# A minibinder against a DUF192 protein from Eggerthella lenta

The binder covers a mixed surface on this DUF192 domain-containing protein from Eggerthella lenta. A helix presents a phenylalanine and a leucine side by side, with arginines close at hand, and nearby loops add histidines and more arginines.

Target sequence: MGLSALQKLRFEFDMRRRYVAIRTRGQTVATDVLWARSFLARGRGLLGTHGLTPGRDGCLLDPCRRIHCHGMKYPIDTIHLSREFYIVGLERVDIGKTGARFKGSRCVLELASGEIERCGLKAGDRLSIDPSRVG

The starting minibinder, 83 residues long: MILEIARRAIEEAGFEVVSVERTSEIEERVEDGERYFVVKVRFRDKEGNEHDWFLLFIVLKPGSDDLENAPSFAVPAEPEFEE

Folding the sequences together gives this model.
């Protein structure tokens, strides 16, 4: 009993630390986005993962102005954000490619491929960060 | 051993490596309960391109000092400058 509870707490500490929801226009874009702000977290990003669940998973690299997909096992949709979380650039980045630079970009949200279209994300939209996991 | 880890990580990143060298001291850090080493590397690929400003991360498994079998990855780390 106690070991199981401790194992669960350690698992949540390791896997879900610093998770936030991302929303816009009353719509939840993703519920479990890793807000990667530490040196290791930003360097690692999504490397070593095998896919993202649409509407749930993502990684917000902060600060970050350009991303790469070298060593990734799947393509991703990338959303470049200003400091105020306005979208300043949108791009799908394929395996082994480096993303473009966008003027005004201060951080980059990485989502499952296809999420830009599914969520109707456009330049000028403002995203919000919500510590709750339910949108 | 570090250079062998670097070659493997750079190749897993999708490059064909001819040579690799370490260009910084190896630093050990701890963040959020994870112990890791980070070191800057430079490598030359088969097309003759030289790639400066890569960082090799070696993330130790919990409770282990085993570098050779630890997860590792290499990423570009050039500073970004506004134009």
């Amino acid at each position: 009993m106690g070991l199981s509870a401790l194992q669960k707490l350690r698992f949540e500490f390791d896997m879900r630390r610093r998770y936030v929801a991302i929303r816009t226009r009353g719509q939840t874009v993703a519920t479990d986005v890793l807000w990667a702000r530490s040196f290791l977290a930003r360097g690692r990003g999504l490397l070593g993962t095998h896919g993202l669940t649409p509407g749930r998973d993502g990684c917000l690299l902060d600060p970050c102005r350009r991303i790469h997909c070298h060593g990734m096992k799947y393509p991703i949709d990338t959303i470049h954000l200003s400091r105020e979380f306005y979208i300043v650039g949108l791009e799908r980045v394929d395996i082994g490619k480096t993303g473009a630079r966008f003027k005004g970009s201060r951080c980059v949200l990485e989502l499952a491929s296809g999420e830009i279209e599914r969520c109707g994300l456009k330049a000028g939209d403002r995203l919000s960060i919500d510590p709750s996991r339910v949108g | 051993m570090i250079l062998e880890i670097a070659r493997r990580a750079i190749e897993e990143a999708g490059f064909e490596v001819v040579s690799v060298e370490r260009t910084s001291e190896i630093e050990e850090r701890v963040e959020d309960g994870e112990r890791y080493f980070v070191v800057k590397v430079r490598f030359r690929d088969k097309e003759g391109n030289e790639h400066d400003w890569f960082l090799l991360f070696i993330v130790l498994k919990p409770g282990s000092d085993d570098l050779e079998n630890a997860p590792s990855f290499a990423v570009p780390a050039e500073p970004e400058f506004e134009e």

All structures and binding outcomes here are computed predictions, and none has been measured.

In the starting model, the binder's strands gather around target Phe39 and Leu40, and binder Glu31 hydrogen bonds to target Ser38 and the backbone of Leu40. Binder Ala13 and Phe15 rest on target His70, while binder Val75 and Pro76 meet target His68. Each variant is built on the best design so far, the current lead, and judged against it.

## Leu56 to Phe

Binder Leu56, on the fourth strand, has no consistent contact with the target. With Phe here, the model predicts impaired binding, so the starting design stays.

The ring reaches target Phe39 and Leu40, but the binder shifts: its Leu55 leaves target Phe39, and its Phe57 leaves both residues. The new packing apparently does not repay what it displaces in this setting.

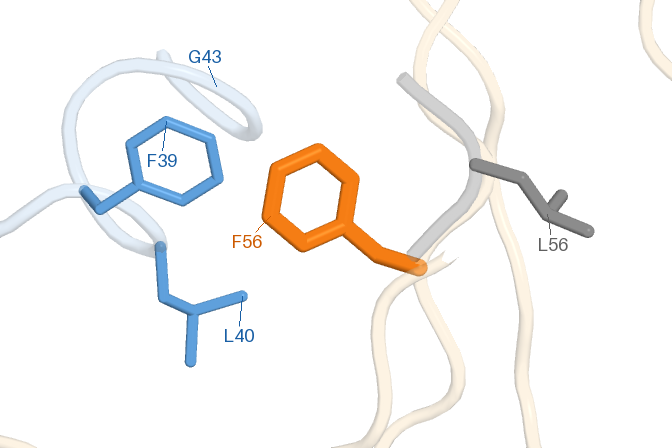
Leu56 to Phe near target Phe39, Leu40 and Gly43, with the earlier binder superposed on the new pose, the old side chain gray, the new one orange and target residues blue. The close-ups each come from a single predicted structure, whose polar contacts are dashed; a bond that most other predictions lack is treated as absent in the text.

## Arg29 to Glu

Binder Arg29, on the second strand, lies against target Phe39. In the computational screen, Glu is predicted to weaken binding, and it is dropped.

Glu29 finds no lasting partner, and the pose moves. A long, positively charged arginine can lie favorably along an aromatic ring, which a shorter, negative side chain probably cannot match.

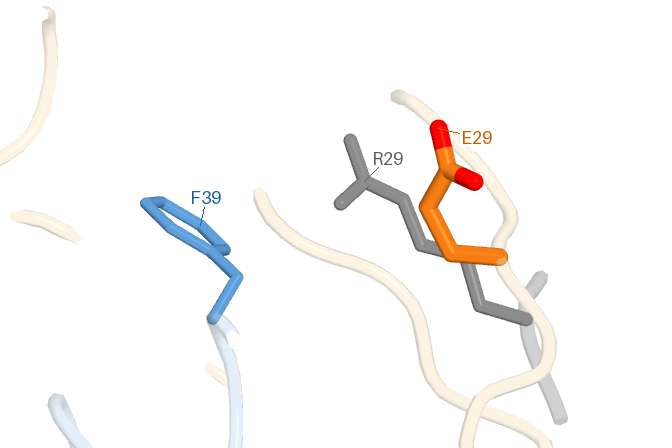
Arg29 to Glu beside target Phe39.

## Glu34 to Ile and Glu82 to Tyr

Binder Glu34, on the third strand, touches target Leu40 and forms a salt bridge with target Arg44, while the binder's loop residue Glu82 has no regular partner. Introduced together, the mutations produce a predicted gain in binding, and this variant becomes the current lead.

Ile34 sits against target Phe13, Asp14 and Leu40. Tyr82 meets target Phe39 and Arg42, with a backbone hydrogen bond to the latter. The pose shifts, and binder Glu80 gains backbone hydrogen bonds to target Arg65 and Arg66, plus a salt bridge to Arg66. Broader packing and a better anchored tail plausibly outweigh the lost charge pair, though neither mutation can be credited alone.

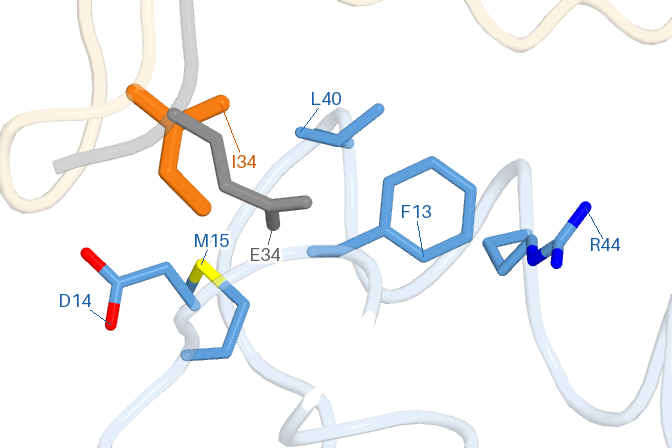
Glu34 to Ile among target Phe13, Asp14, Met15, Leu40 and Arg44.

## Pro71 to Ile

Binder Pro71, on the fifth strand, rests on target Phe13. The Ile variant is predicted to bind better than the current lead and takes its place.

Ile71 only grazes target Arg44. Elsewhere, binder Val38 picks up target Phe39 and binder Glu80 loses its packing against target Arg101. These contacts do not readily explain the gain. Isoleucine may simply suit a strand better than proline, which lacks a backbone NH.

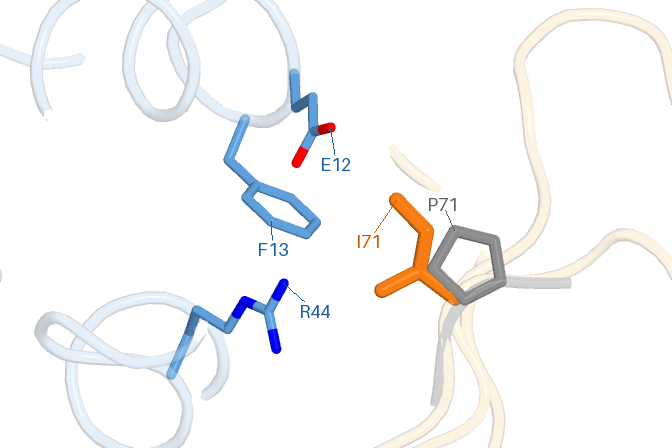
Pro71 to Ile with target Glu12, Phe13 and Arg44.

## Glu31 to Ser and Tyr82 to Asp

Binder Glu31, on the second strand, hydrogen bonds to target Ser38 and the Leu40 backbone, and binder Tyr82 lies against target Phe39 and Arg42. This pair seems to hurt predicted binding badly and is discarded.

The model can no longer place the binder reliably. Serine may be too short for the hydrogen bonds, and aspartate has no ring to pack, but their effects cannot be separated here.

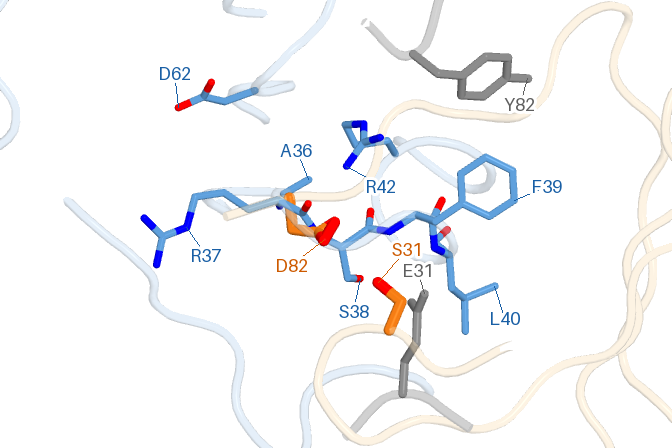
Glu31 to Ser and Tyr82 to Asp, superposed on the earlier pose near target Ser38, Phe39, Leu40 and Arg42.

## Leu60 to Pro

Binder Leu60 sits in a loop, with no persistent target contact. With Pro there, predicted binding is likely on par with the current lead, which keeps Leu.

Pro60 makes no firm contact either. Among other changes, binder Trp53 gains target His70, and binder Phe54 replaces Phe57 against target Phe39. The loop seems to tolerate proline, with gains and losses roughly cancelling.

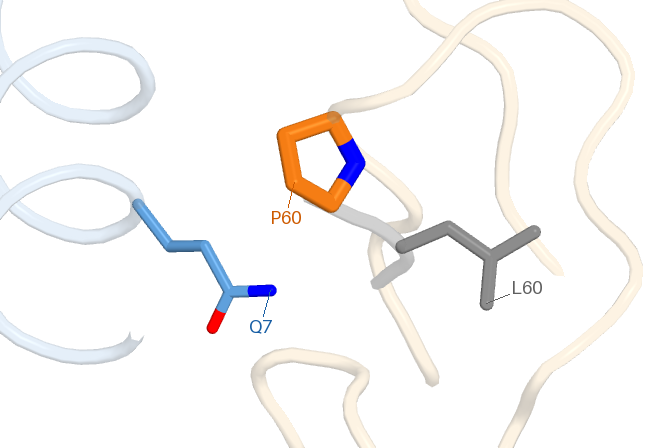
Leu60 to Pro near target Gln7, with the earlier binder superposed on the new pose.

## Ile34 to Val and Glu83 to Leu

Binder Ile34 touches target Phe13 and Leu40, and the binder's terminal Glu83 makes a backbone hydrogen bond to target Arg65. The model reports impaired binding for the pair, so neither is kept.

Val34 holds target Leu40 but trades Phe13 for Met15. Leu83 merely brushes target Pro63, Cys64 and Arg65, without the hydrogen bond. Either the smaller side chain at 34 or a looser tail could be responsible.

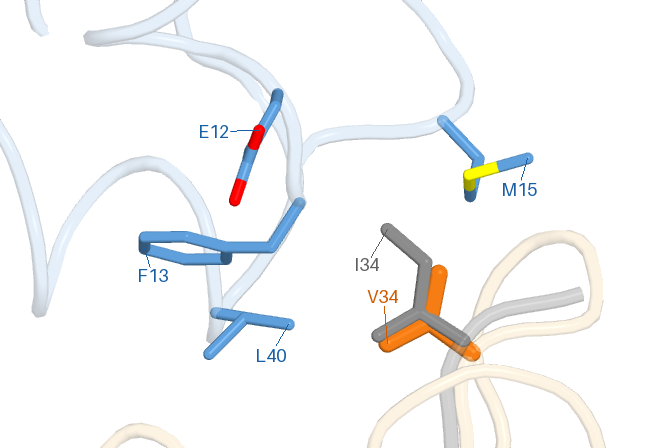
Ile34 to Val with target Glu12, Phe13, Met15 and Leu40.

## Leu55 to Ile

Binder Leu55, on the fourth strand, makes only glancing contact with target Phe39. Ile is predicted to leave binding about the same, and the current lead stands.

The new side chain is just as peripheral, although binder Val38 loses target Phe39. A conservative swap at so light a contact presumably has little to change.

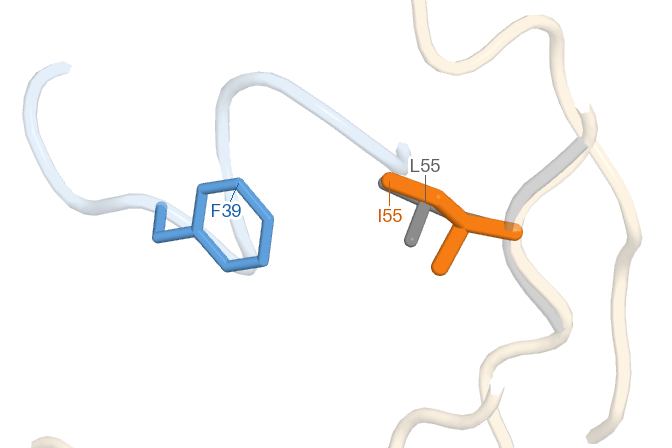
Leu55 to Ile beside target Phe39.

## Pro76 to Asn and Glu83 to Phe

Binder Pro76, on the fifth strand, rests against target His68 and His70, while binder Glu83 has its backbone hydrogen bond to target Arg65. Placed in the current lead, these mutations produce a large loss in predicted binding and are set aside.

Asn76 keeps target His68 and adds a backbone hydrogen bond to it, but loses His70. Phe83 has no stable partner. Binder Val75 also leaves target His68, and binder Glu80 loses its packing and backbone pairing with target Arg65. The hold on this target loop seems to loosen, through either mutation or both.

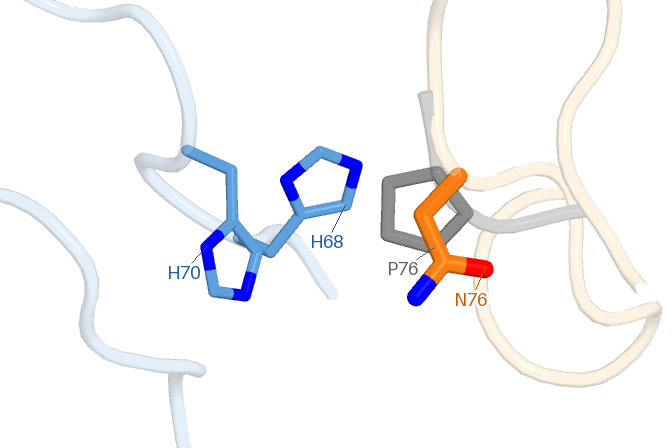
Pro76 to Asn with target His68 and His70.

## Phe73 to Asp

Binder Phe73, on the fifth strand, lies across target Leu40, Gly43, Arg44 and Leu47. In the model, the Asp variant performs worse than the current lead and goes no further.

Asp73 forms a salt bridge with target Arg44 and still touches Leu47, but gives up Leu40 and Gly43. A charge pair is probably poor compensation for a ring covering the helix face.

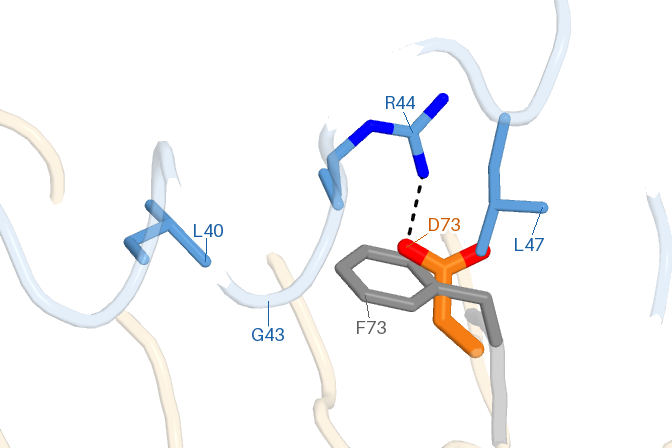
Phe73 to Asp against target Leu40, Gly43, Arg44 and Leu47.

## Glu31 to Leu

Binder Glu31, the hydrogen bond partner of target Ser38 and the Leu40 backbone, now changes alone. Leu seems to hurt predicted binding severely, so Glu stays.

No dependable pose emerges. Leucine has comparable bulk but no side-chain hydrogen bonding, which suggests that the carboxylate helps position the binder at the start of the target helix. That would also fit the earlier variant carrying Ser31.

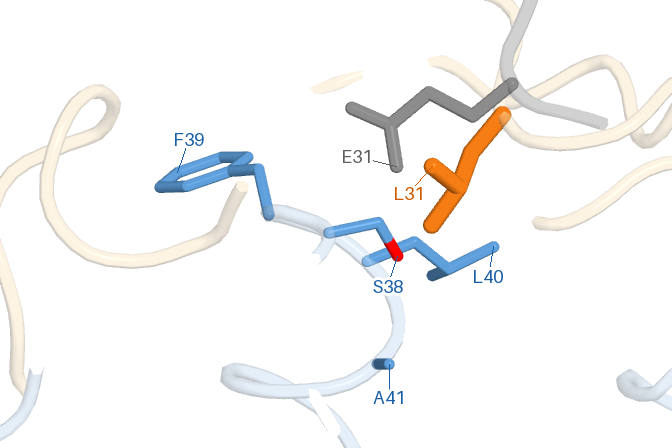
Glu31 to Leu, superposed on the earlier pose beside target Ser38, Phe39, Leu40 and Ala41.

## Val59 to Leu and Ile71 to Pro

Binder Val59, on the fourth strand, touches target Leu40, and binder Ile71 skims target Arg44. By prediction, the double variant is likely a poorer binder than the current lead, which is retained.

Leu59 keeps target Leu40 and adds Phe13, while Pro71 has no consistent contact. Binder Val38 and Phe57 lose target Phe39 and Gly43, respectively. Restoring proline undoes an earlier predicted gain and may account for the loss, leaving the effect of Leu59 unknown.

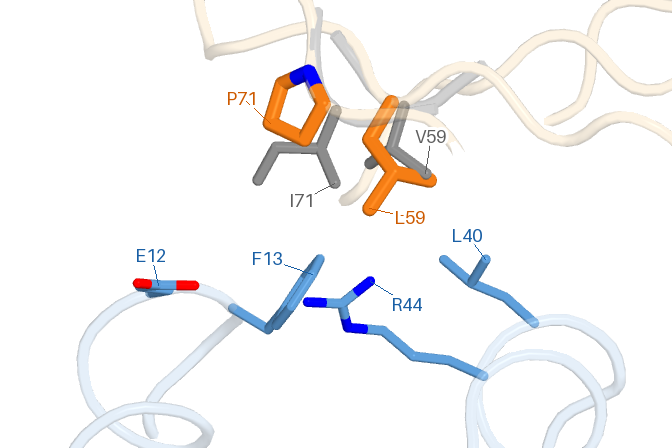
Val59 to Leu and Ile71 to Pro with target Glu12, Phe13, Leu40 and Arg44.

## Phe73 to Trp

Here binder Phe73, covering target Leu40, Gly43, Arg44 and Leu47, becomes a larger aromatic. The model returns essentially unaltered binding, and Phe remains.

Trp73 keeps target Leu40, Arg44 and Leu47 and hydrogen bonds to the Gly43 backbone. The pose shifts, however, costing binder Glu31 its bond to target Ser38 and binder Phe57 its contact with target Phe39 and Leu40. Either ring seems to serve this surface better than aspartate.

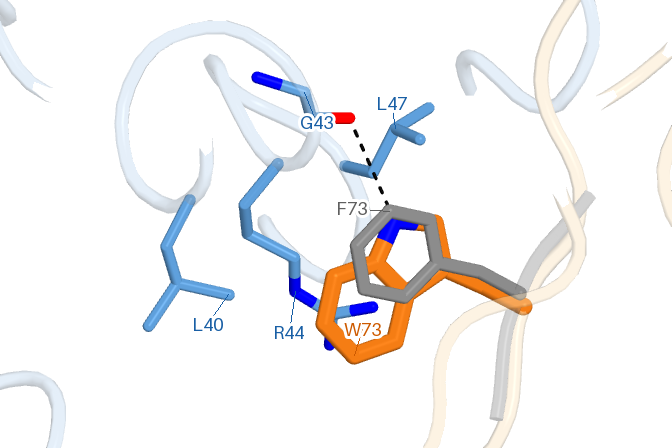
Phe73 to Trp against target Leu40, Gly43, Arg44 and Leu47.

## Leu56 to Phe alongside Ile34, Ile71 and Tyr82

Binder Leu56 still has no regular target contact in the current lead. In this background, Phe is predicted to strengthen binding, and the variant becomes the current lead.

Phe56 again meets target Phe39 and Leu40. Binder Ile34 gains target Phe11 and binder Trp53 gains target His70, while binder Phe57 leaves target Phe39 and binder Glu31 exchanges its hydrogen bond to target Ser38 for packing. The same mutation was unfavorable in the starting design, so the intervening changes presumably let the binder accommodate the ring at less cost.

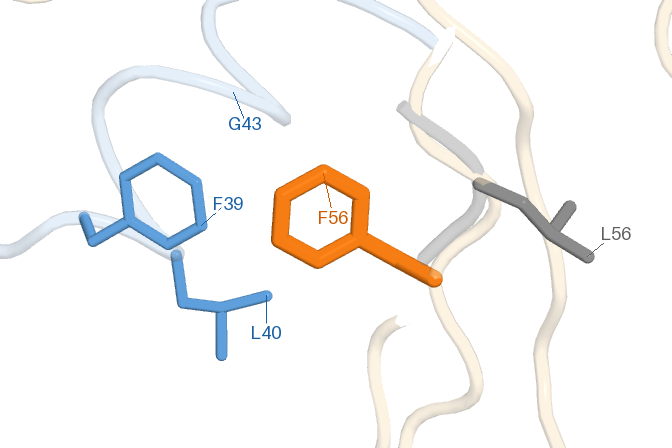
Leu56 to Phe near target Phe39, Leu40 and Gly43, with the earlier binder superposed on the new pose.

## Ile58 to Val and Phe81 to Leu

Binder Ile58, on the fourth strand, contacts target Phe11 and Leu40. In the binder's tail, Phe81 nestles against target Arg66, Ile67, His68 and Thr98. Together the mutations produce a steep loss in predicted binding and are not kept.

The binder's placement becomes uncertain. Both replacements are smaller but still hydrophobic, so size or shape probably matters at one site or both.

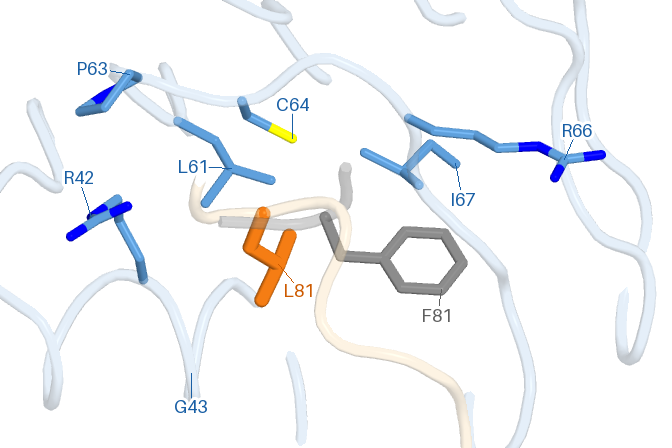
Phe81 to Leu among target residues including Arg42, Cys64, Arg66 and Ile67.

## Phe56 to Lys

Binder Phe56 lies against target Phe39 and Leu40. The Lys variant is predicted to perform far worse than the current lead, so Phe stays.

The model settles on no trustworthy pose. Leu and Phe both allow a docked complex, so the likely problem is burying a charge beside the target's hydrophobic pair, on top of losing the ring.

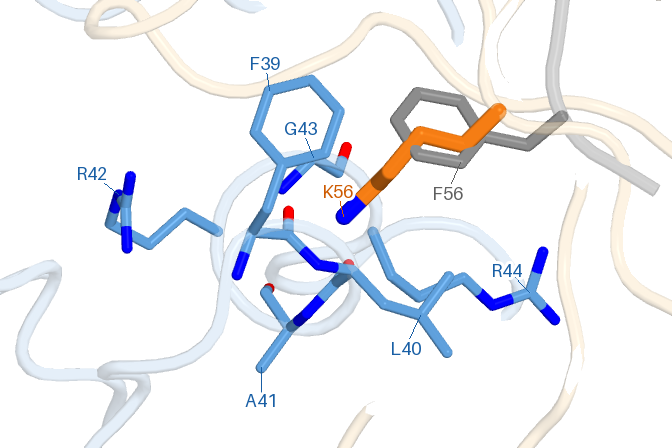
Phe56 to Lys, superposed on the earlier pose along target Phe39 through Arg44.

## Val75 to Tyr

Binder Val75, on the fifth strand, touches target His68. Tyr seems to hurt modelled binding greatly and is rejected.

The ring keeps target His68 and reaches Gly43. However, binder Pro76 loses target His70, binder Glu80 loses its salt bridge to target Arg65, and binder Tyr82 stops packing against target Arg42. The extra bulk probably pushes neighboring contacts apart.

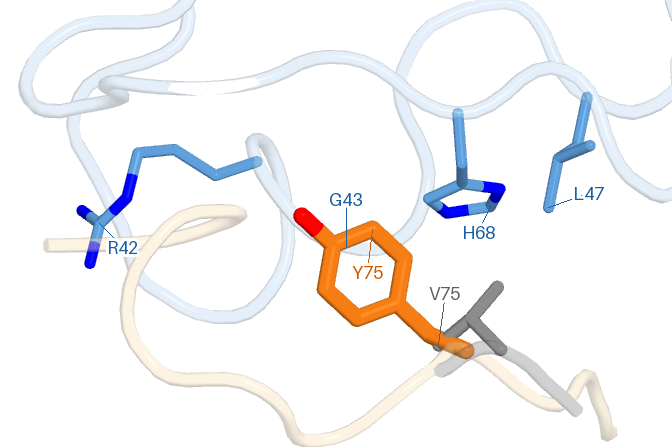
Val75 to Tyr with target Arg42, Gly43, Leu47 and His68.

## The resulting design

The best design carries Glu34 to Ile, Leu56 to Phe, Pro71 to Ile and Glu82 to Tyr. It is predicted to bind far better than the starting design, and its interface is modelled with confidence.

Final sequence: MILEIARRAIEEAGFEVVSVERTSEIEERVEDGIRYFVVKVRFRDKEGNEHDWFLFFIVLKPGSDDLENAISFAVPAEPEFYE

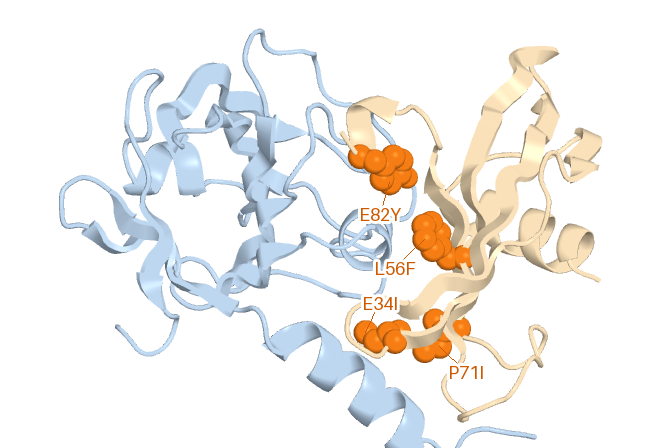
The whole final complex, with the target pale blue, the binder pale orange and side chains that differ from the start as orange spheres.

## What this target wants from a binder

The predictions favor hydrophobic cover over target Phe39 and Leu40, extending toward Phe11 and Met15. Binder Ile34, Tyr36, Phe56 and Ile58 supply much of it, although Phe56 helps only after other changes are in place. Binder position 73 suits an aromatic, either Phe or Trp, and position 71 does better with Ile than Pro. Beside this patch, the models favor binder Arg29 against target Phe39 and binder Glu31 hydrogen bonding to the start of the target helix.

Along the target's loops, the predictions favor compact binder residues, Val75 and Pro76, against target His68. In the binder's tail, Phe81 and Tyr82 provide aromatic packing, Glu80 pairs with target Arg65, Arg66 and Arg101, and Glu83 adds backbone hydrogen bonds. Support for these tail residues and Pro76 comes only from contacts and paired mutations.

The predictions argue against a charge in place of the rings at binder positions 56 and 73, removal of the carboxylate at 31, an acid at 29 and a bulky ring at 75. A new contact appears worthwhile only when it outweighs those it disturbs.